# Fitting a nanobody to a plant lipocalin

How can a binder grip a surface where oily side chains lie among charged ones? It must cover the hydrocarbon while leaving the nearby charges access to water or a polar partner. That is the problem posed by this site, formed of helix and loop, on a lipocalin/cytosolic fatty-acid binding domain-containing protein from flowering plants (Mesangiospermae).

Target sequence: MTTQKKEKEVVKDLDLERYMGRWYEIASFPSIFQPKNGVDTRATYTLNPDGTVDVLNETWNSGKRAFIQGSAYKTDPKSDEAKFKVKFYVPPFLPIIPVTGDYWVLYIDPKYQHAVIGQASRSYLWILSRTAHVEEETYKQLLEKAVEEGYDVSKLQKTPQSDTPPESNAAPDDTKDQMLK

Starting nanobody (VHH): QVQLVESGGGVVQTGDSLMLSCTVSGHISNIYAVGWFRQTPRKQREFVAAILVKVDLAIYGNSVKGRFTVSRDNAKNMVYLRMNSLKPEDTAVYFCAVAVGSNALPFNPDKYDYWGQGTQVTVSS

Predicted starting complex, target first:
Amino acid sequence: MTTQKKEKEVVKDLDLERYMGRWYEIASFPSIFQPKNGVDTRATYTLNPDGTVDVLNETWNSGKRAFIQGSAYKTDPKSDEAKFKVKFYVPPFLPIIPVTGDYWVLYIDPKYQHAVIGQASRSYLWILSRTAHVEEETYKQLLEKAVEEGYDVSKLQKTPQSDTPPESNAAPDDTKDQMLK
Amino acid sequence: QVQLVESGGGVVQTGDSLMLSCTVSGHISNIYAVGWFRQTPRKQREFVAAILVKVDLAIYGNSVKGRFTVSRDNAKNMVYLRMNSLKPEDTAVYFCAVAVGSNALPFNPDKYDYWGQGTQVTVSS
Repeated sequence: MTTQKKEKEVVKDLDLERYMGRWYEIASFPSIFQPKNGVDTRATYTLNPDGTVDVLNETWNSGKRAFIQGSAYKTDPKSDEAKFKVKFYVPPFLPIIPVTGDYWVLYIDPKYQHAVIGQASRSYLWILSRTAHVEEETYKQLLEKAVEEGYDVSKLQKTPQSDTPPESNAAPDDTKDQMLK
Repeated sequence: QVQLVESGGGVVQTGDSLMLSCTVSGHISNIYAVGWFRQTPRKQREFVAAILVKVDLAIYGNSVKGRFTVSRDNAKNMVYLRMNSLKPEDTAVYFCAVAVGSNALPFNPDKYDYWGQGTQVTVSS
């Protein structure tokens, strides 16, 4: 093949029940919506009976937990593609201003331990894992998947993760904390 | 002035190994990728292998994965392509190339800014 490879397709027939639970952010593209000094960034997904997914994204900035809540749903409910929309209300105490983004599962390993998440625009990329740390060889294999899908992996920033991930309830009533941008 | 010069090409037998070298002279700022392409007569250049330098990631074309290894010696300004288990289908002119800036398509030859002159590799059956 003498030309560039056709862009890779999204995961099909994603097992949503297996996908639920906690995912640690290993690396991502920088975003104006994320704190620059955030650590221990992670997401927790919970499947609802109607097929939507509750989303809790957490990060710690200078020891203080910040979080945002949202909802994810299939972009096309009849499609077998793992393409979702994620809707957040920012700030959380003013839920009338939704923020919506694409969430495309580009790769999932057979044991549902590592995932590569992107978008149609390729403006964002996330490397996710069930564990807060991944071996370098595994990380490079995940980067290779992103390169195959046309992402500039040189834009990724590794997310600092503690050896012992923090508990969600480190500060009572922190659900009222504003999502750091 | 930037120059890329390949060396190490030649005639070998099926199953042999060969190592190509690329000397990069001059200074190149903001290197995104250092790669190898190959071309046979009447065909477009085919991606062989590259190193994405900021993430130290080696990537390979499907036809060479598992047989070829790309590496870089930054202290010597050298890029290497070790080719094992060579086949007649590997016969081509091999080019070293460098891409600068942001480049999401390291397998696309149109995205590379600096090219060597090429070195011939011929694999006899």

All structures and binding changes here are computer predictions, with no laboratory measurement behind them. Numbering runs sequentially along each chain and follows no antibody scheme.

The nanobody's CDR2 loop initially covers the target's Leu143 and Val153, while CDR3 reaches its Val147 and Asp152. Each variant changes the running best, at first the starting design, and is compared with it.

## V55I and D56E

Problem: In CDR2, Val55 rests on the target's Leu143 and Val153, and Asp56 holds target Lys140 by a salt bridge and a backbone hydrogen bond. What happens when each gains a carbon?

Solution: Computed binding falls sharply, and no reliable pose emerges. Both contacts may depend on side-chain length, but the effects cannot be separated.

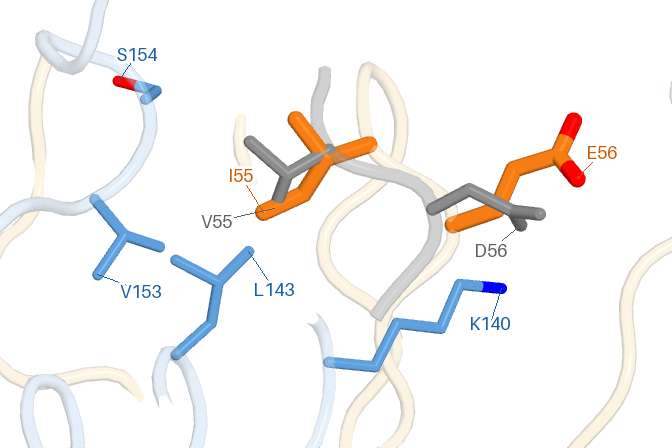
V55I and D56E near the target's Lys140, Leu143, Val153 and Ser154, with old side chains gray, new ones orange and target residues blue. In every panel, a dashed line is a polar contact in that particular model; the discussion ignores those that don't recur across predictions.

## V55I and F107L

Problem: Val55 covers the target's Leu143 and Val153, while Phe107 in CDR3 grazes its Val147. How do isoleucine and leucine fare in their places?

Solution: The modelled interaction gets weaker and the pose is uncertain. Suspicion falls on Ile55, shared with the previous variant, though losing the aromatic ring could also matter.

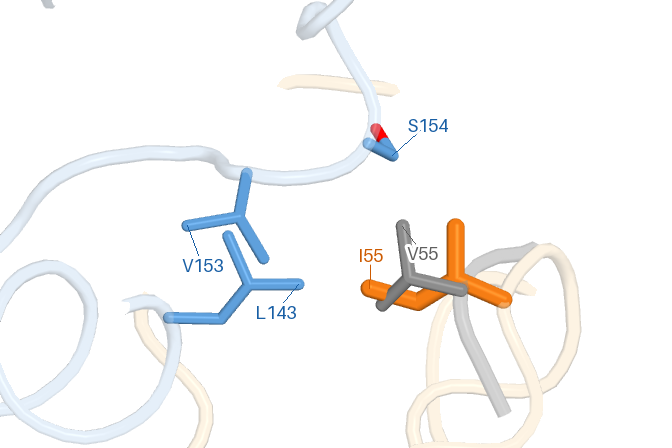
V55I beside the target's Leu143, Val153 and Ser154.

## V55W

Problem: What does tryptophan do where Val55 meets the target's Leu143 and Val153?

Solution: The predicted loss is large, with no dependable pose. The double ring is probably too bulky for this patch.

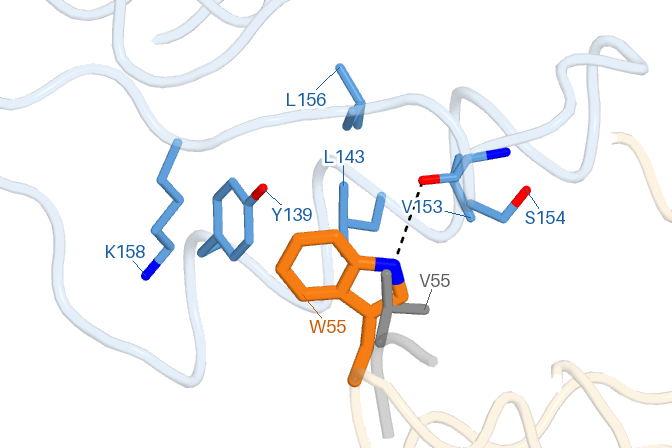
V55W among target residues including Tyr139, Leu143, Val153 and Leu156.

## Y32H and L57R

Problem: Tyr32 in CDR1 lies against the target's Asp152 and Ser154, and Leu57 in CDR2 against its Lys140 and Leu143. How do histidine and arginine compare?

Solution: Computed binding goes far down, and the binder cannot be placed with confidence. Arginine may be repelled by the target's Lys140, although histidine could share the blame.

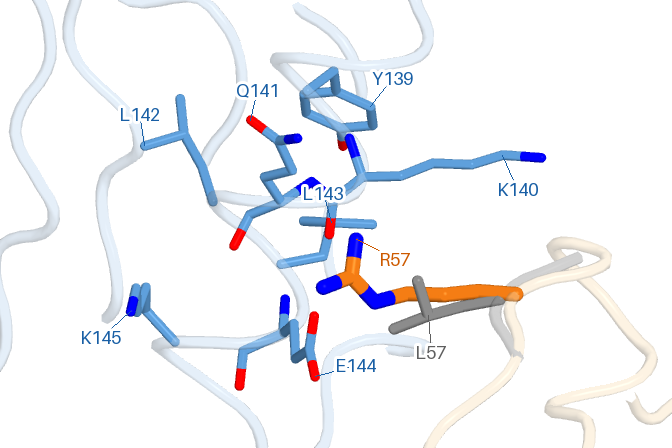
L57R, laid onto the earlier design's pose, near the target's Lys140, Leu143 and Glu144.

## V55A

Problem: What follows if Val55, on the target's Leu143 and Val153, shrinks to alanine?

Solution: The modelled interaction weakens, leaving no trustworthy pose. A lone methyl group probably covers too little of the oily surface.

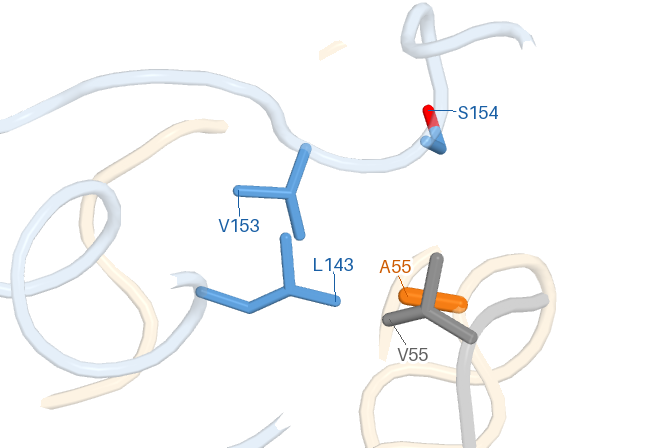
V55A with the target's Leu143, Val153 and Ser154.

## L52I and F107Y

Problem: Leu52 in CDR2 brushes the target's Val147 and Val153, and Phe107 brushes the same Val147. What comes of moving the leucine's branch and giving the ring a hydroxyl?

Solution: Computed binding goes up, making this the running best. Ile52 settles against both valines and Tyr107 against Val147. The binder's Ile59 also reaches Val147, and its Lys54 gains a hydrogen bond to the target's Ser154 backbone. Closer packing is the likely reason, though this variant cannot apportion the credit.

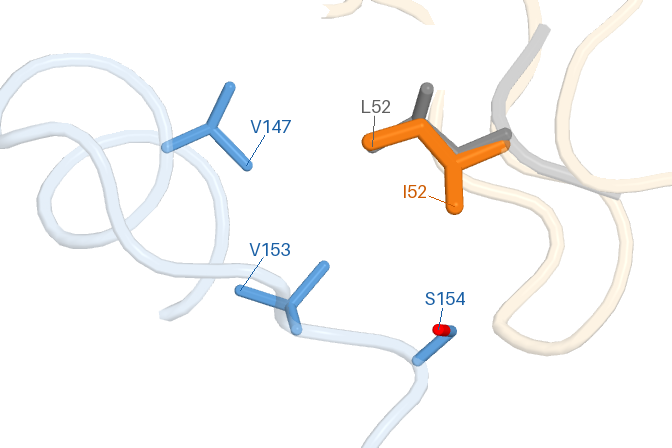
L52I beside the target's Val147, Val153 and Ser154.

## L57E

Problem: Leu57 now touches the target's Lys140, Leu143 and Glu144. How does glutamate fare here?

Solution: A large predicted loss follows, without a reliable pose. Glutamate might pair with Lys140, but it would also put charge against oily Leu143 and acidic Glu144.

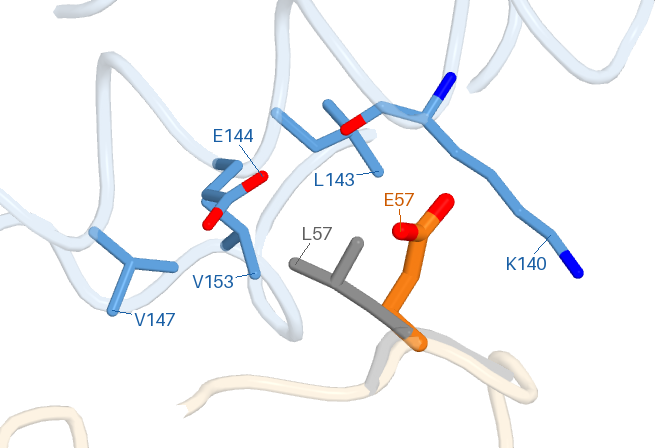
L57E, laid onto the earlier design's pose, near the target's Lys140, Leu143 and Glu144.

## L57W

Problem: What if tryptophan replaces Leu57 against the target's Lys140, Leu143 and Glu144?

Solution: The modelled interaction gets much weaker, and its geometry is uncertain. With glutamate and tryptophan both disfavored, the position seems to need moderate size as well as nonpolar character.

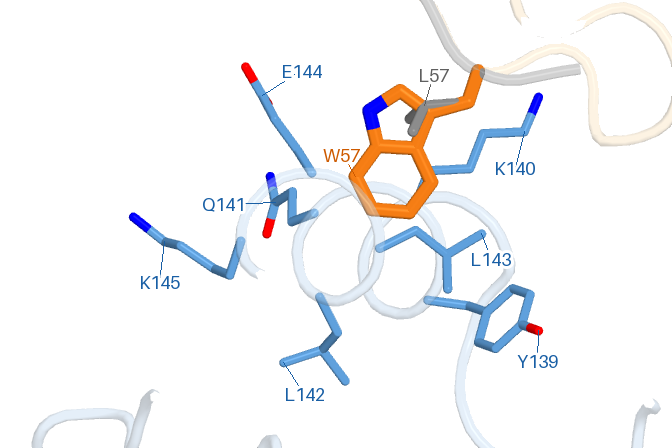
L57W, laid onto the earlier design's pose, near the target's Lys140, Leu143 and Glu144.

## Y32F

Problem: Tyr32 rests on the target's Ser154. What does removing its hydroxyl do?

Solution: Computed binding holds about level, and the running best keeps tyrosine. Phe32 makes the same contact, suggesting that the hydroxyl adds little. Elsewhere, the binder's Pro106 replaces Ile59 on target Val147.

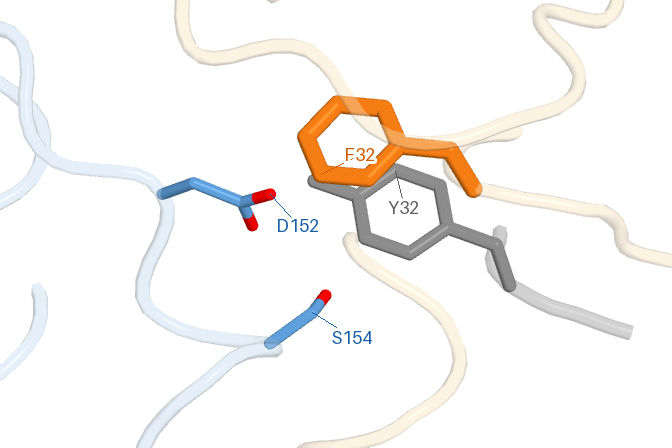
Y32F beside the target's Asp152 and Ser154.

## V55Y and I59Y

Problem: In CDR2, Val55 covers the target's Leu143 and Val153, and Ile59 its Val147. What happens with tyrosine at both positions?

Solution: Computed binding drops steeply, and no convincing pose is found. Crowding at position 55 would fit the tryptophan result, but Tyr59's share is unknown.

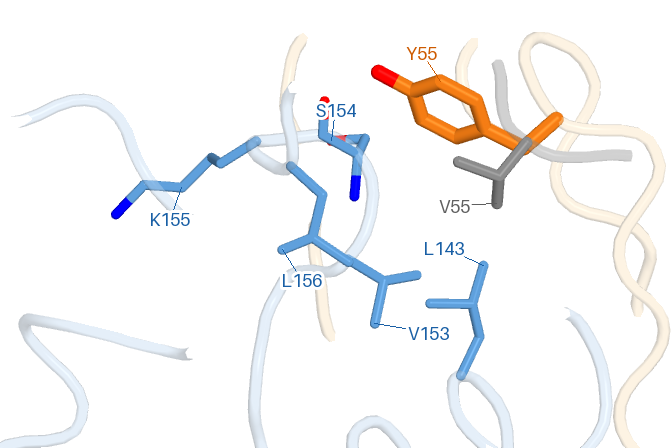
V55Y, laid onto the earlier design's pose, near the target's Leu143, Val153 and Leu156.

## L105N

Problem: Leu105 in CDR3 has no lasting contact with the target. What is the effect of asparagine there?

Solution: The predicted gain is large, and this becomes the running best. Asn105 makes no lasting contact either. The binder's Pro106 takes over from Ile59 on target Val147, and its Ala104 eases away from target Tyr151 and Asp152. These contacts do not explain the gain, especially as Y32F produced the same proline exchange. Perhaps asparagine favors a useful loop shape.

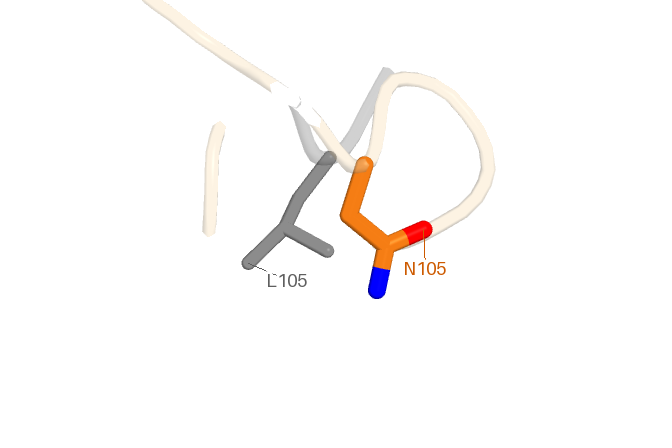
L105N, with no target residue close enough to be drawn.

## Y32L and P106M

Problem: Tyr32 lies on the target's Ser154, and Pro106 in CDR3 on its Val147. How do leucine and methionine compare with these rings?

Solution: The modelled interaction gets weaker. Leu32 only skims the target's Asp152 and Ser154, and Met106 has no stable contact. Either loss of packing could be responsible, and removing proline may also loosen the loop.

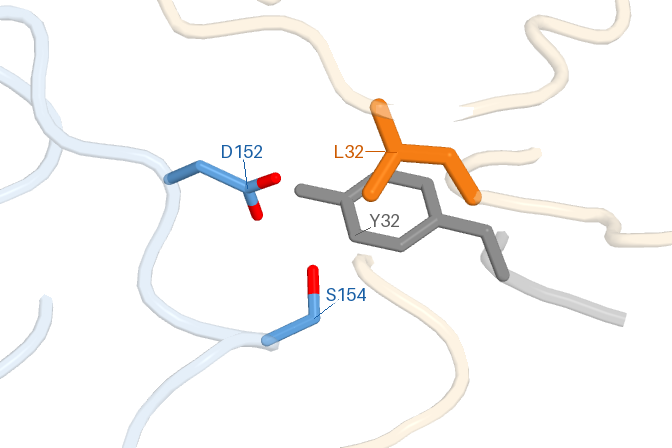
Y32L near the target's Asp152 and Ser154.

## Y107P

Problem: Tyr107 leans on the target's Val147. What does proline do in its place?

Solution: Computed binding goes down steeply. Pro107 loses steady contact, and the binder's Ile52 also leaves Val147, although its Ala104 gains contact with target Asp152. Proline probably lacks the reach and may distort CDR3.

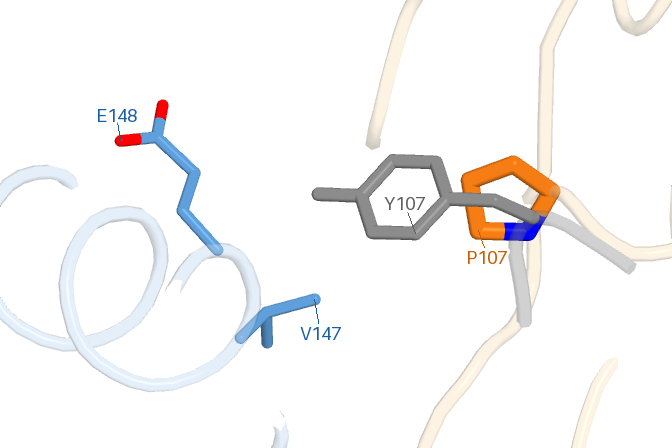
Y107P near the target's Val147 and Glu148.

## I52L

Problem: Ile52 sits against the target's Val147 and Val153. What happens when leucine returns and Tyr107 stays?

Solution: The result is a predicted loss. Leu52 keeps Val147 but lets go of Val153, and the binder's Lys54 loses its hydrogen bond to target Ser154. This isolates a benefit of isoleucine, whose branch near the backbone seems to fit between the valines.

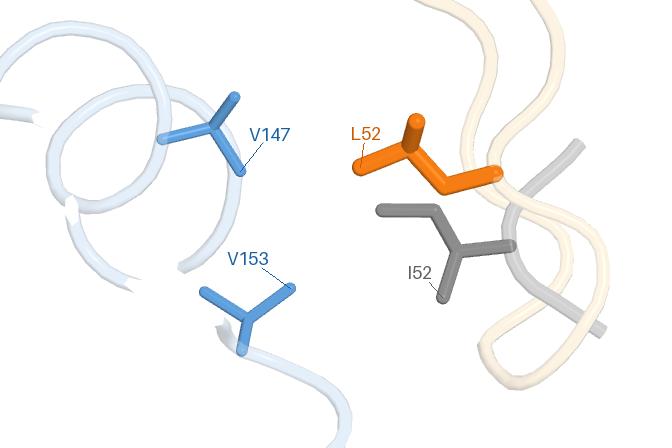
I52L beside the target's Val147 and Val153.

## Y107S

Problem: Serine keeps a hydroxyl but has no ring. How does it fare where Tyr107 meets the target's Val147?

Solution: The modelled interaction weakens. Ser107 makes no lasting contact, and the binder's Ile52 slips off Val147 as its Ile59 moves on. Proline also dislodged Ile52, so the aromatic ring may support the surrounding packing.

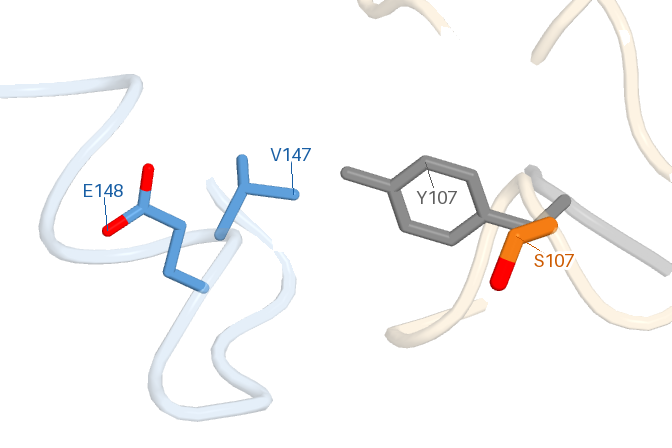
Y107S near the target's Val147 and Glu148.

## K54L and N103R

Problem: Lys54 in CDR2 lies on the target's Ser154 and hydrogen-bonds to its backbone, while Asn103 in CDR3 grazes its Asp152. What do leucine and arginine bring?

Solution: There is a large predicted loss. Leu54 keeps the packing but lacks the hydrogen bond, and Arg103 only grazes Asp152, forming no salt bridge. The missing bond is a plausible cause, though neither change is tested alone.

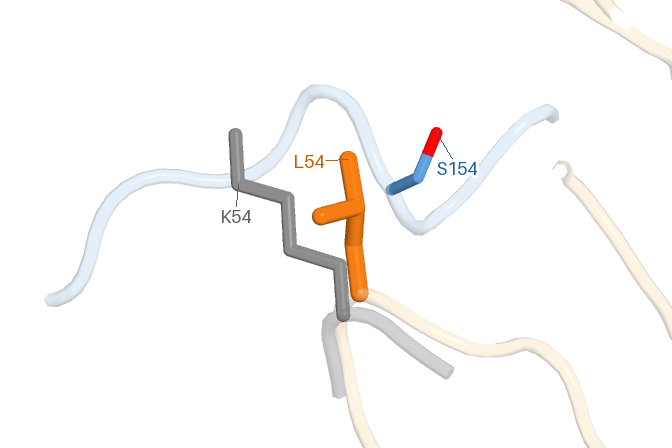
K54L beside the target's Ser154.

## V55N

Problem: Asparagine is close to valine in size, but polar. How does it do in place of Val55, on the target's Leu143 and Val153?

Solution: Computed binding goes down. Asn55 keeps both contacts and adds a hydrogen bond to the Val153 backbone. That bond probably fails to repay the cost of taking an amide out of water and setting it against hydrocarbon.

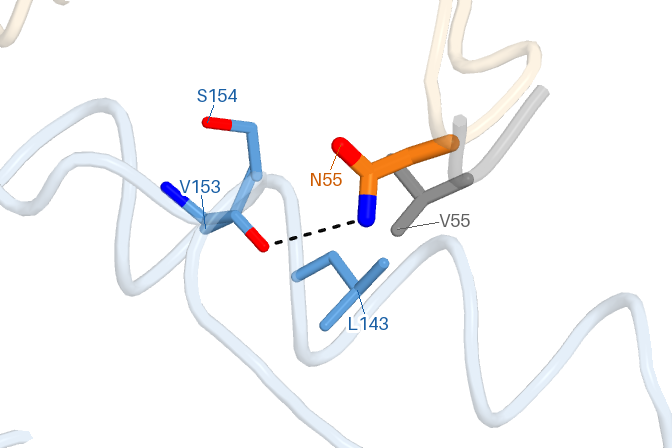
V55N with the target's Leu143, Val153 and Ser154.

## A104P

Problem: Ala104 in CDR3 lightly touches the target's Gly150, Tyr151 and Asp152. What does a rigid proline do here?

Solution: The modelled interaction is essentially unchanged, so alanine stays. Pro104 makes the same light contacts, suggesting a tolerant position at the rim.

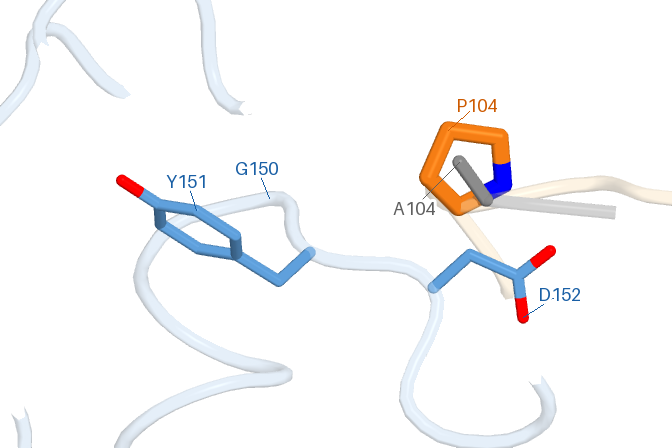
A104P near the target's Gly150, Tyr151 and Asp152.

## What this target wants from a binder

The best design overall carries L52I, L105N and F107Y. Its computed binding is far stronger than the start's, and its interface is confidently predicted.

Final nanobody: QVQLVESGGGVVQTGDSLMLSCTVSGHISNIYAVGWFRQTPRKQREFVAAIIVKVDLAIYGNSVKGRFTVSRDNAKNMVYLRMNSLKPEDTAVYFCAVAVGSNANPYNPDKYDYWGQGTQVTVSS

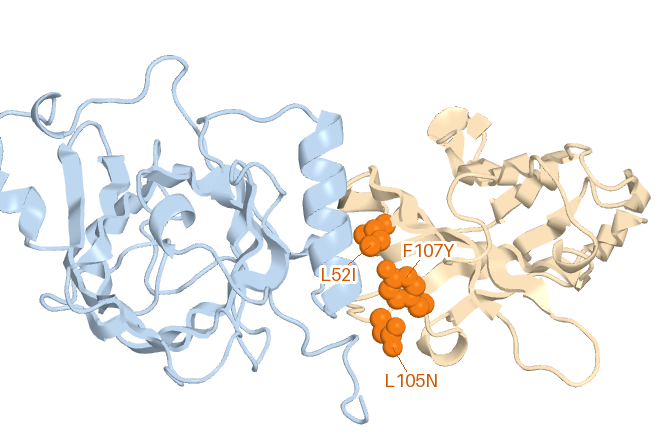
The whole final complex, with the target pale blue, the binder pale orange and side chains that differ from the start as orange spheres.

The predictions favor closely fitted nonpolar side chains over the target's Leu143, Val147 and Val153. On the binder, that means isoleucine at 52, valine at 55 and leucine at 57, with Pro106 and the ring of Tyr107 covering target Val147. Position 32 accepts tyrosine or phenylalanine against target Ser154.

Around this core, the favored design pairs binder Asp56 with target Lys140, framework Lys65 with target Glu144, binder Ser102 with target Asp152, and binder Lys54 with the target's Ser154 backbone. None of these binder residues is changed alone, so their individual worth is uncertain. Asparagine is strongly favored over leucine at binder position 105, despite making no steady contact.

The predictions argue against bulky rings at 55 and 57, alanine or asparagine at 55, glutamate at 57, and proline or serine at 107. Over this oily patch, they favor matching size and shape above adding bulk or a hydrogen bond.